# Mutating a minibinder against signal peptidase I

The starting design was an 80-residue minibinder modelled against signal peptidase I from Eubacteriales.

Target sequence: MEPSYHNMQLVVLNKIDRLYQLGDVIAFQCKELNSVLVKRIVAGEGDTAYIRNGTLYVNGVESLFYPPEAFLYSGLLEEPIQLGKGEYLVIGDNLSESRDSRYPEVGVVKTGTIIGKICR

Starting design: DKKDLKLFERLSKLFKEFAKEYIKKGGSKDKKEVARDFRKYLRKKGVSEKEIERFFSILEEKNLSLLMVDKEGGIDLGIN

The predicted pose of the binder on its target:
Amino acid sequence: MEPSYHNMQLVVLNKIDRLYQLGDVIAFQCKELNSVLVKRIVAGEGDTAYIRNGTLYVNGVESLFYPPEAFLYSGLLEEPIQLGKGEYLVIGDNLSESRDSRYPEVGVVKTGTIIGKICR
Amino acid sequence: DKKDLKLFERLSKLFKEFAKEYIKKGGSKDKKEVARDFRKYLRKKGVSEKEIERFFSILEEKNLSLLMVDKEGGIDLGIN
Repeated sequence: MEPSYHNMQLVVLNKIDRLYQLGDVIAFQCKELNSVLVKRIVAGEGDTAYIRNGTLYVNGVESLFYPPEAFLYSGLLEEPIQLGKGEYLVIGDNLSESRDSRYPEVGVVKTGTIIGKICR
Repeated sequence: DKKDLKLFERLSKLFKEFAKEYIKKGGSKDKKEVARDFRKYLRKKGVSEKEIERFFSILEEKNLSLLMVDKEGGIDLGIN
């Protein structure tokens, strides 16, 4: 396991803007991991998302946030997830190492857990 | 204002340098202690008290946090 300090990035978190949109990178509290996580919103309110043959689909359309066949692990997204109000799915940019909405301990992210958006 | 932007960018870069060393040494994860230790670091680097105070005022006024994020998306250190 590499020391994390060699791969760390400095980010600036804006805590005022509470309009969360597809593609936004957010910081949110994850109770199961007792940690704050930084992940990208790939699906939000009203969307249905799933991973099929390693490709993320949102509302039946291939997502543009990741290359096709990029997902070696589908997790919870092996089955379609329908999102309601204040509900989001998040995926990390490093797919092999990210603990994100594919995992039960993260799952669906609710608005009340979101701390802010990365502005840089 | 352009002075504030330059100050913020410069001190944010210093935070990145501070944080890498601070994390390596097993420094505190408590935000108040991190801020205190970062202020001490800035003084050691010759940053004036006026510049230090302005930097933290910018964080408060704009409701910003500085975070060090690993490639897994976890937060290793933060201030504000």

The binder's first strand, L64 to V69, ran alongside the target's Q9 to L13, paired through backbone hydrogen bonds. The following loop reached the target's V36 to K39, while the binder's first helix lay over the target's Y5, M8, L10 and V12.

All structures here were generated by a model, and the effects on binding were predicted by scoring them, not measured. Each trial was made on the template, meaning the best design so far, and compared with it.

## Trial 1: D76L

D76, in the binder's second strand, rested against the target's M8. With leucine there, predicted affinity was higher, and the mutation entered the template. L76 touched the same methionine, whose nonpolar side chain probably suited a hydrocarbon neighbor better than a charged one.

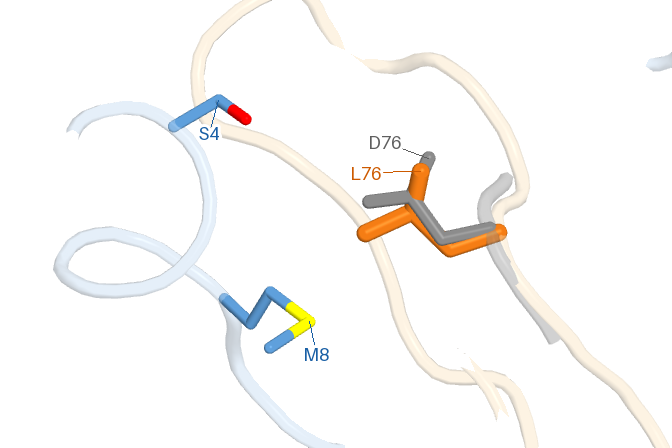
D76L near the target's S4 and M8, with the old side chain in gray, the new one in orange and target residues in blue. Throughout, dashed lines are the polar contacts of just the one model drawn; the text follows the consensus of the predictions, so the two can differ.

## Trial 2: V34T

The binder's V34, in the second helix, had no consistent contact with the target. Threonine scored about the same and was not kept. It made no consistent contact either, which likely explains why the added hydroxyl mattered little.

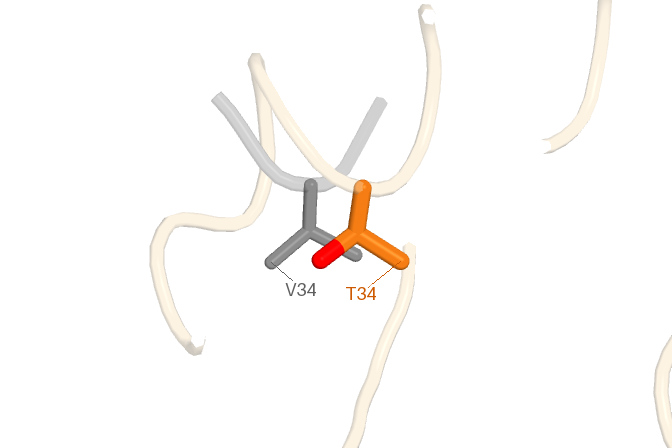
V34T, with no target residue near enough to draw.

## Trial 3: M68F

M68, on the binder's first strand, lay against the target's M8, Q9 and L10. Phenylalanine was inferior by the score. It reached the same residues, so the contacts alone do not explain the loss; a rigid ring may fit here less well than flexible methionine.

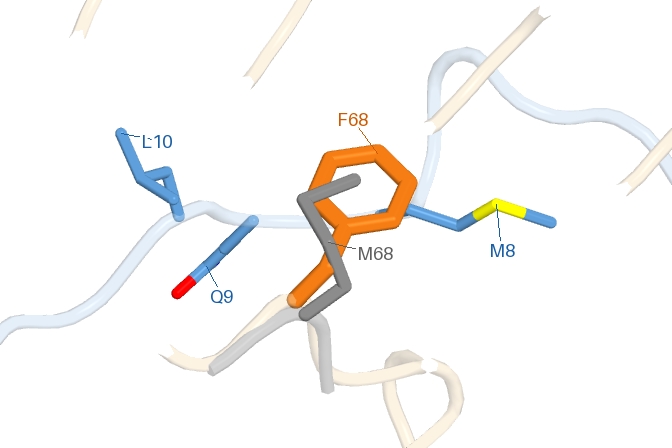
M68F beside the target's M8, Q9 and L10.

## Trial 4: S65V

The binder's S65 sat against the target's L13, paired with its backbone, and also hydrogen-bonded to the target's K15. The calculation strongly disfavored valine, and the variant could not be placed reliably. Valine lacks serine's hydroxyl and adds branched bulk, either of which could upset this part of the strand.

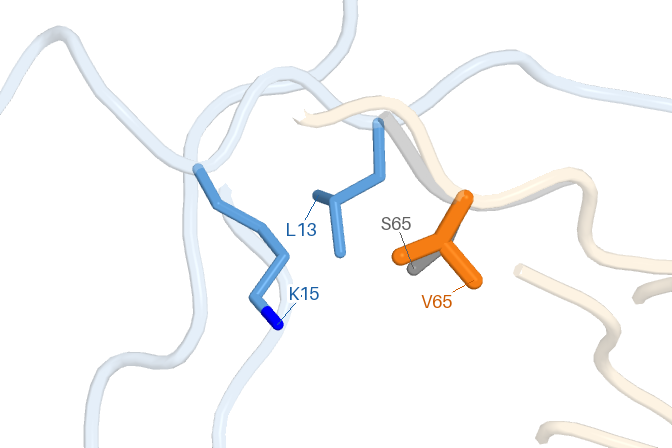
S65V with the target's L13 and K15.

## Trial 5: G73N

G73, in the binder's loop, made a backbone hydrogen bond with the target's V38. Asparagine gave far lower predicted affinity and no trustworthy binding pose. Glycine can adopt backbone angles that are difficult for other residues, and the loop may depend on that freedom.

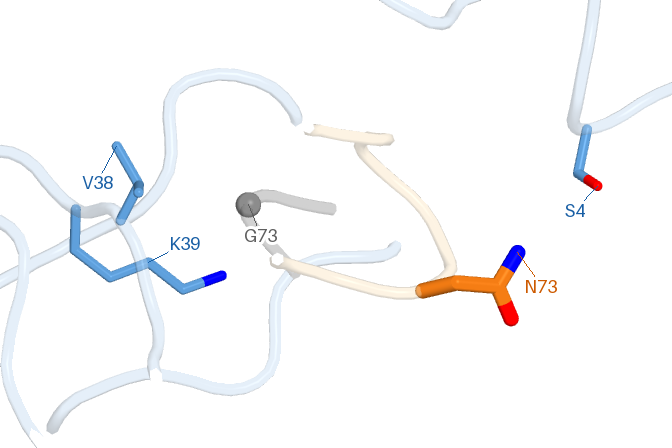
G73N laid onto the earlier design's pose, near the target's S4, V38 and K39.

## Trial 6: L64I

At the start of the binder's first strand, L64 nestled against the target's V12 and N14. Its isomer isoleucine was far inferior by the score. I64 only grazed the target's V12, L13 and K15, suggesting that moving the branch closer to the backbone spoiled a fit that depended on shape.

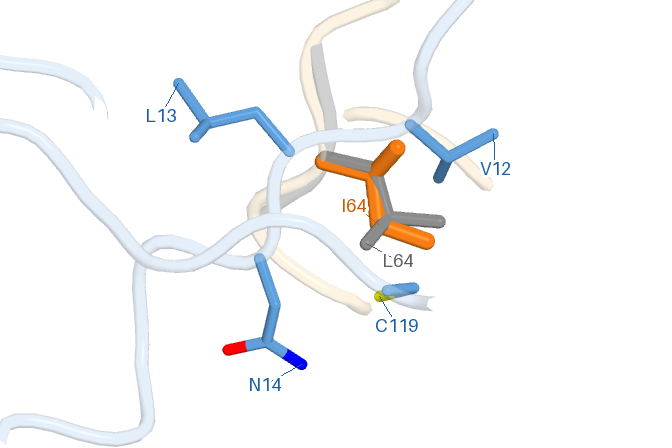
L64I among the target's V12, L13, N14 and C119.

## Trial 7: L67N

The binder's L67 paired with the backbone of the target's V11 and leaned on both V11 and L13. Changing it to asparagine lowered predicted affinity.

The backbone bond survived, but the packing disappeared, as did contacts from the binder's F8, I23 and N63 to the target's V12, Y5 and K15, respectively. A polar amide was probably a poor cover for this nonpolar patch.

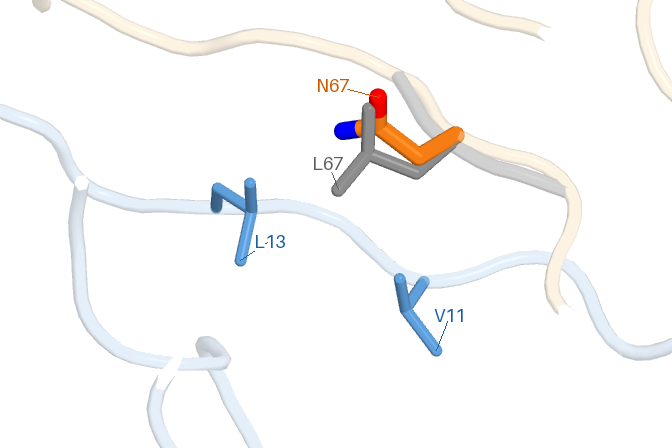
L67N facing the target's V11 and L13.

## Trial 8: K71Q

K71, in the binder's loop, touched the target's N7. Glutamine left the score essentially unchanged, and the template kept lysine. Q71 still met N7, so that contact did not appear to need a positive charge.

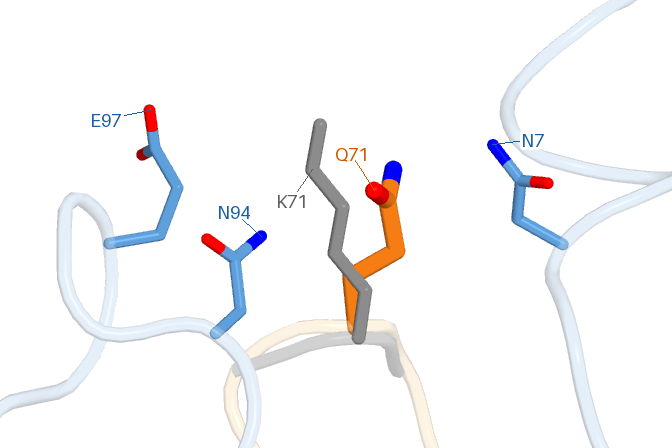
K71Q near the target's N7, N94 and E97.

## Trial 9: G74W

The binder's loop residue G74 brushed the target's V36 and L37. Tryptophan was heavily disfavored by the calculation, with no dependable pose for the complex. Its large double ring may have been too much for the loop to accommodate against the target.

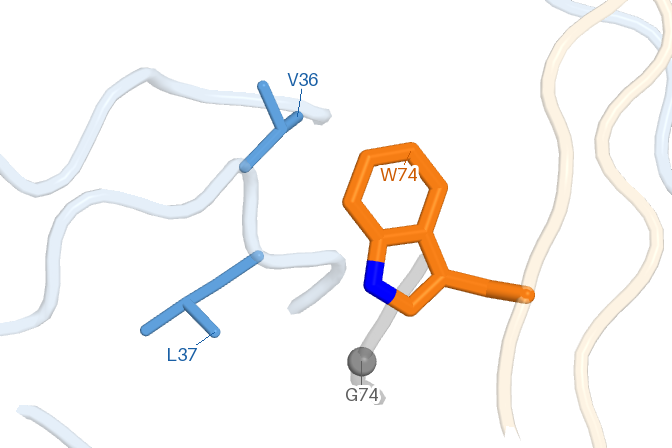
G74W laid onto the earlier design's pose, beside the target's V36 and L37.

## Trial 10: D70N and G74E

Two binder loop residues changed together: D70, in faint contact with the target's N7, and G74, in faint contact with its V36 and L37. The pair was superior by the score, and both were carried forward.

The new side chains touched the same partners just as lightly, but the binder's K71 gained contact with the target's E97. The loop may have settled differently, though neither mutation can be credited alone. Position 74 evidently could hold something larger than glycine.

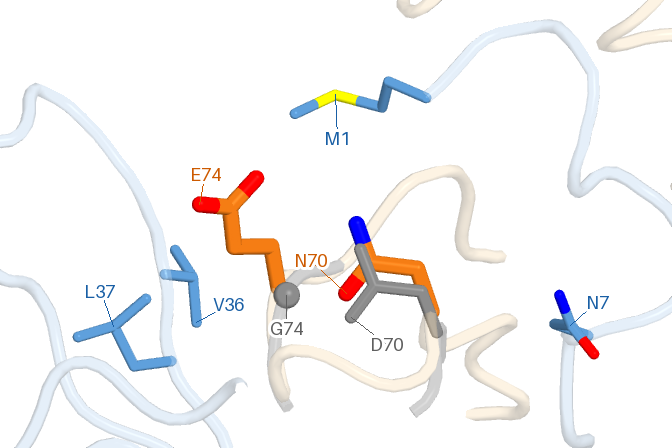
G74E and D70N, with the target's M1, N7, V36 and L37.

## Trial 11: S65V and K71G

The binder's S65 met the target's L13 and hydrogen-bonded to its K15. The binder's K71 touched the target's N7 and, in this template, formed a salt bridge with E97. With valine and glycine in their places, predicted affinity was much lower.

V65 kept the backbone pairing and touched the target's K15 without the hydrogen bond, while G71 lost the salt bridge and only skimmed the target's N7 and N94. Elsewhere, the binder's N63 and N80 lost interactions with the target's K15, and its I75 lost a backbone bond to the target's V36. S65V had been very costly alone, so the share due to K71G is unknown.

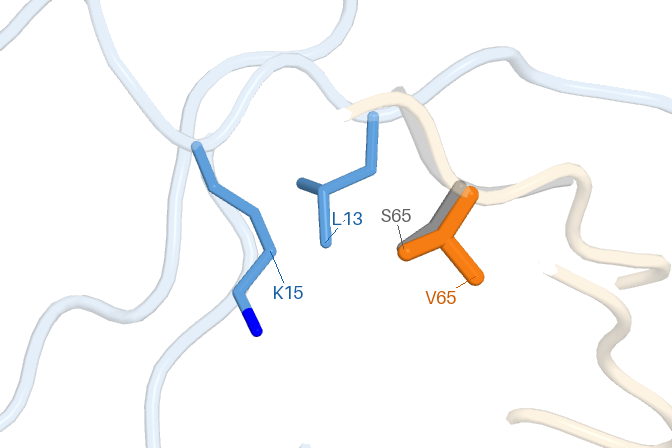
S65V next to the target's L13 and K15.

## Trial 12: F8V and E72H

F8, on the binder's first helix, covered the target's V12. The binder's E72 hydrogen-bonded through its backbone to the target's K39 and sat against E97, a like charge. The calculation strongly disfavored the double mutant.

H72 kept the bond to K39, removed the pairing of negative charges and added a hydrogen bond to E97's backbone. However, V8 had no lasting target contact, and the binder's N63 stopped packing against the target's K15. Losing the aromatic ring is a plausible cause, but the mutations were not tested separately.

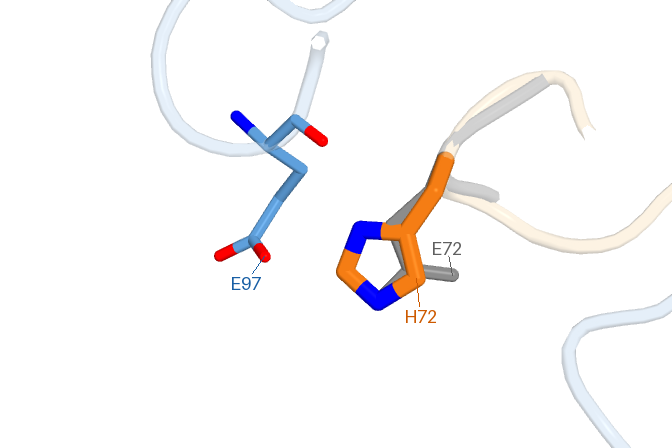
E72H beside the target's E97.

## Trial 13: G73M and L76P

The binder's G73 bonded to the backbone of the target's V38, and its L76 lay on the target's M8. Methionine and proline together proved far inferior by the score.

M73 kept the bond and added packing against V38, but P76 hardly reached M8. The binder's F8 and L66 came away from the target's V12, and its K71 from E97. Either mutation could be responsible, since proline disrupts strands and the loop may have needed its glycine.

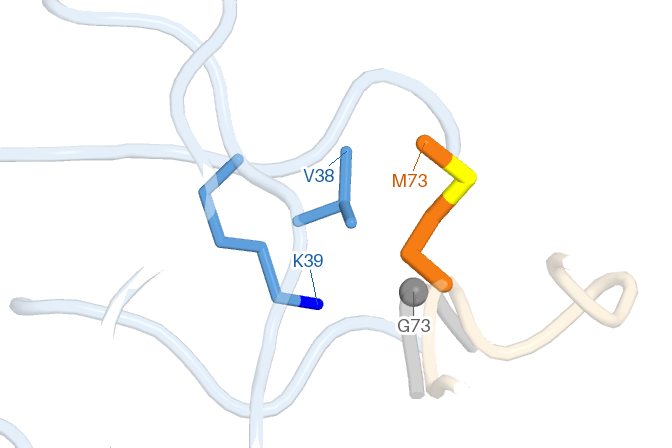
G73M with the target's V38 and K39.

## Trial 14: F8A and G73P

This trial altered the binder's F8, which covered the target's V12, and G73, its backbone link to the target's V38. Predicted affinity fell sharply, and no credible pose emerged. Alanine removes the ring, while proline stiffens the loop and lacks a backbone hydrogen to donate. Both could have contributed.

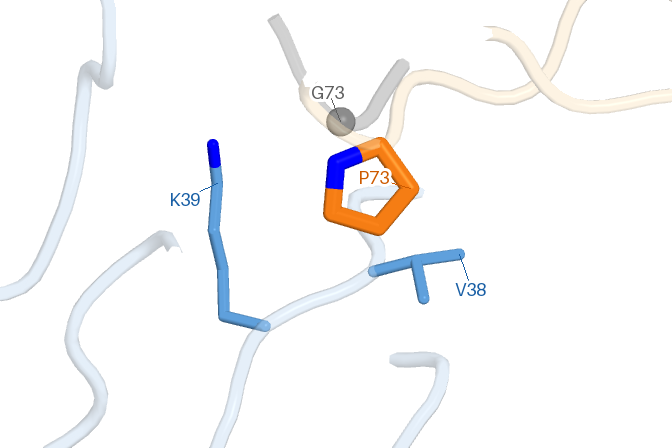
G73P near the target's V38 and K39.

## Trial 15: K16Y

K16, on the binder's first helix, lay against the target's L10. The calculation rated tyrosine about level with lysine, which stayed in the template. Y16 also met L10, suggesting that a ring and lysine's hydrocarbon stem served similarly here.

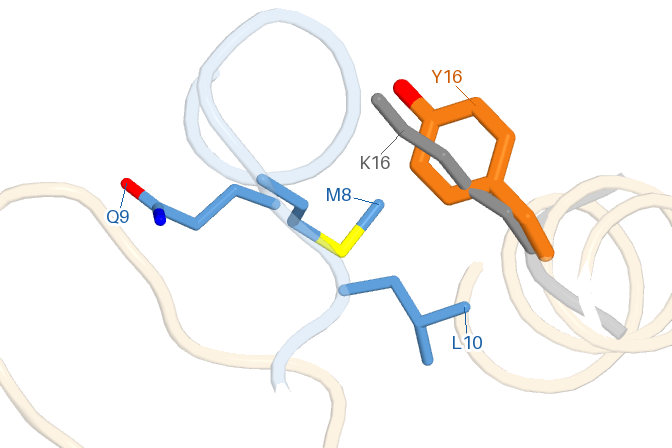
K16Y by the target's M8, Q9 and L10.

## Trial 16: I75V

The binder's loop residue I75 packed against the target's V36 and V38 and shared a backbone hydrogen bond with V36. Valine was favored by the calculation and joined the template.

V75 kept both interactions with V36 but no longer packed against V38, and the binder's K31 came close to the target's like-charged K15. Neither change explains the gain, though a smaller side chain may have let the loop sit more comfortably.

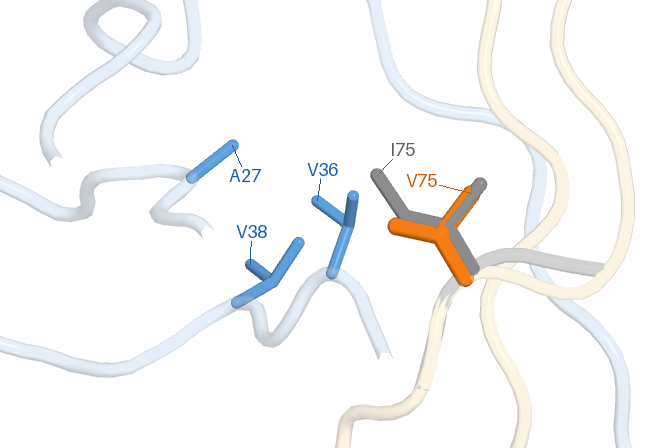
I75V with the target's A27, V36 and V38.

## Trial 17: K24D

K24, on the binder's first helix, only just reached the target's Y5 in this template. Aspartate made no appreciable difference to predicted affinity and was not adopted. D24 had no regular target contact, so the charge reversal probably lay too far out to matter.

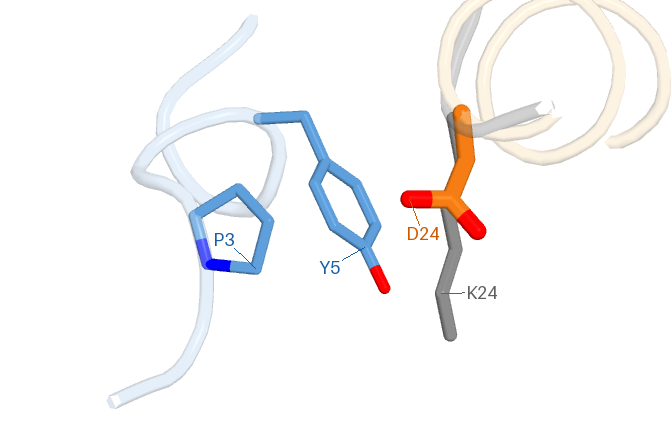
K24D near the target's P3 and Y5.

## The best design

The best design came from trial 16 and carried D70N, G74E, I75V and D76L. It was far superior to the start by the score, with a confidently modelled interface in which the binder's E74 rested on the target's L37 and its L76 on Y5 and M8.

Final design: DKKDLKLFERLSKLFKEFAKEYIKKGGSKDKKEVARDFRKYLRKKGVSEKEIERFFSILEEKNLSLLMVNKEGEVLLGIN

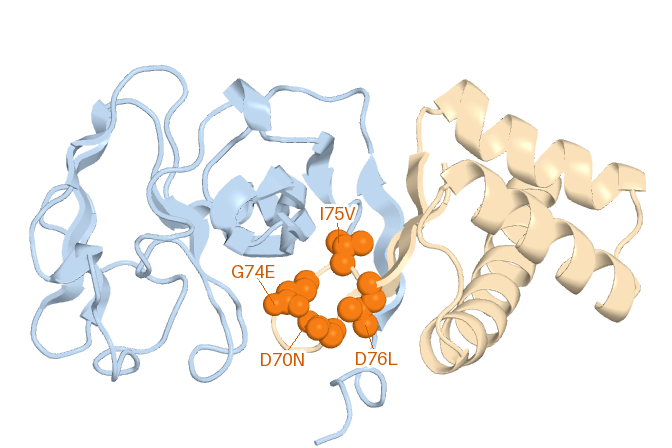
The final complex, with the target in pale blue, the binder in pale orange and the side chains that differ from the start as orange spheres.

## What this target wants

The predictions favor a binder strand paired with the target's Q9 to L13 and carrying closely fitted side chains: leucine at 64, small polar serine at 65, leucine at 67 and flexible methionine at 68. They disfavor branching next to the backbone at 64 or 65, an amide at 67 and a phenyl ring at 68.

In the binder's loop along the target's V36 to K39, they favor glycine at 73, valine at 75 and the combination of N70 and E74, while tryptophan at 74 is one to avoid. Just beyond, the target's M8 is predicted to prefer leucine to aspartate at binder position 76.

The binder's F8 looks worth keeping over the target's V12, and proline looks risky at 73 and 76, although those changes were only tested in pairs. Binder positions 16, 24, 34 and 71 each accepted a substitution with little predicted effect, so they appear to offer more freedom.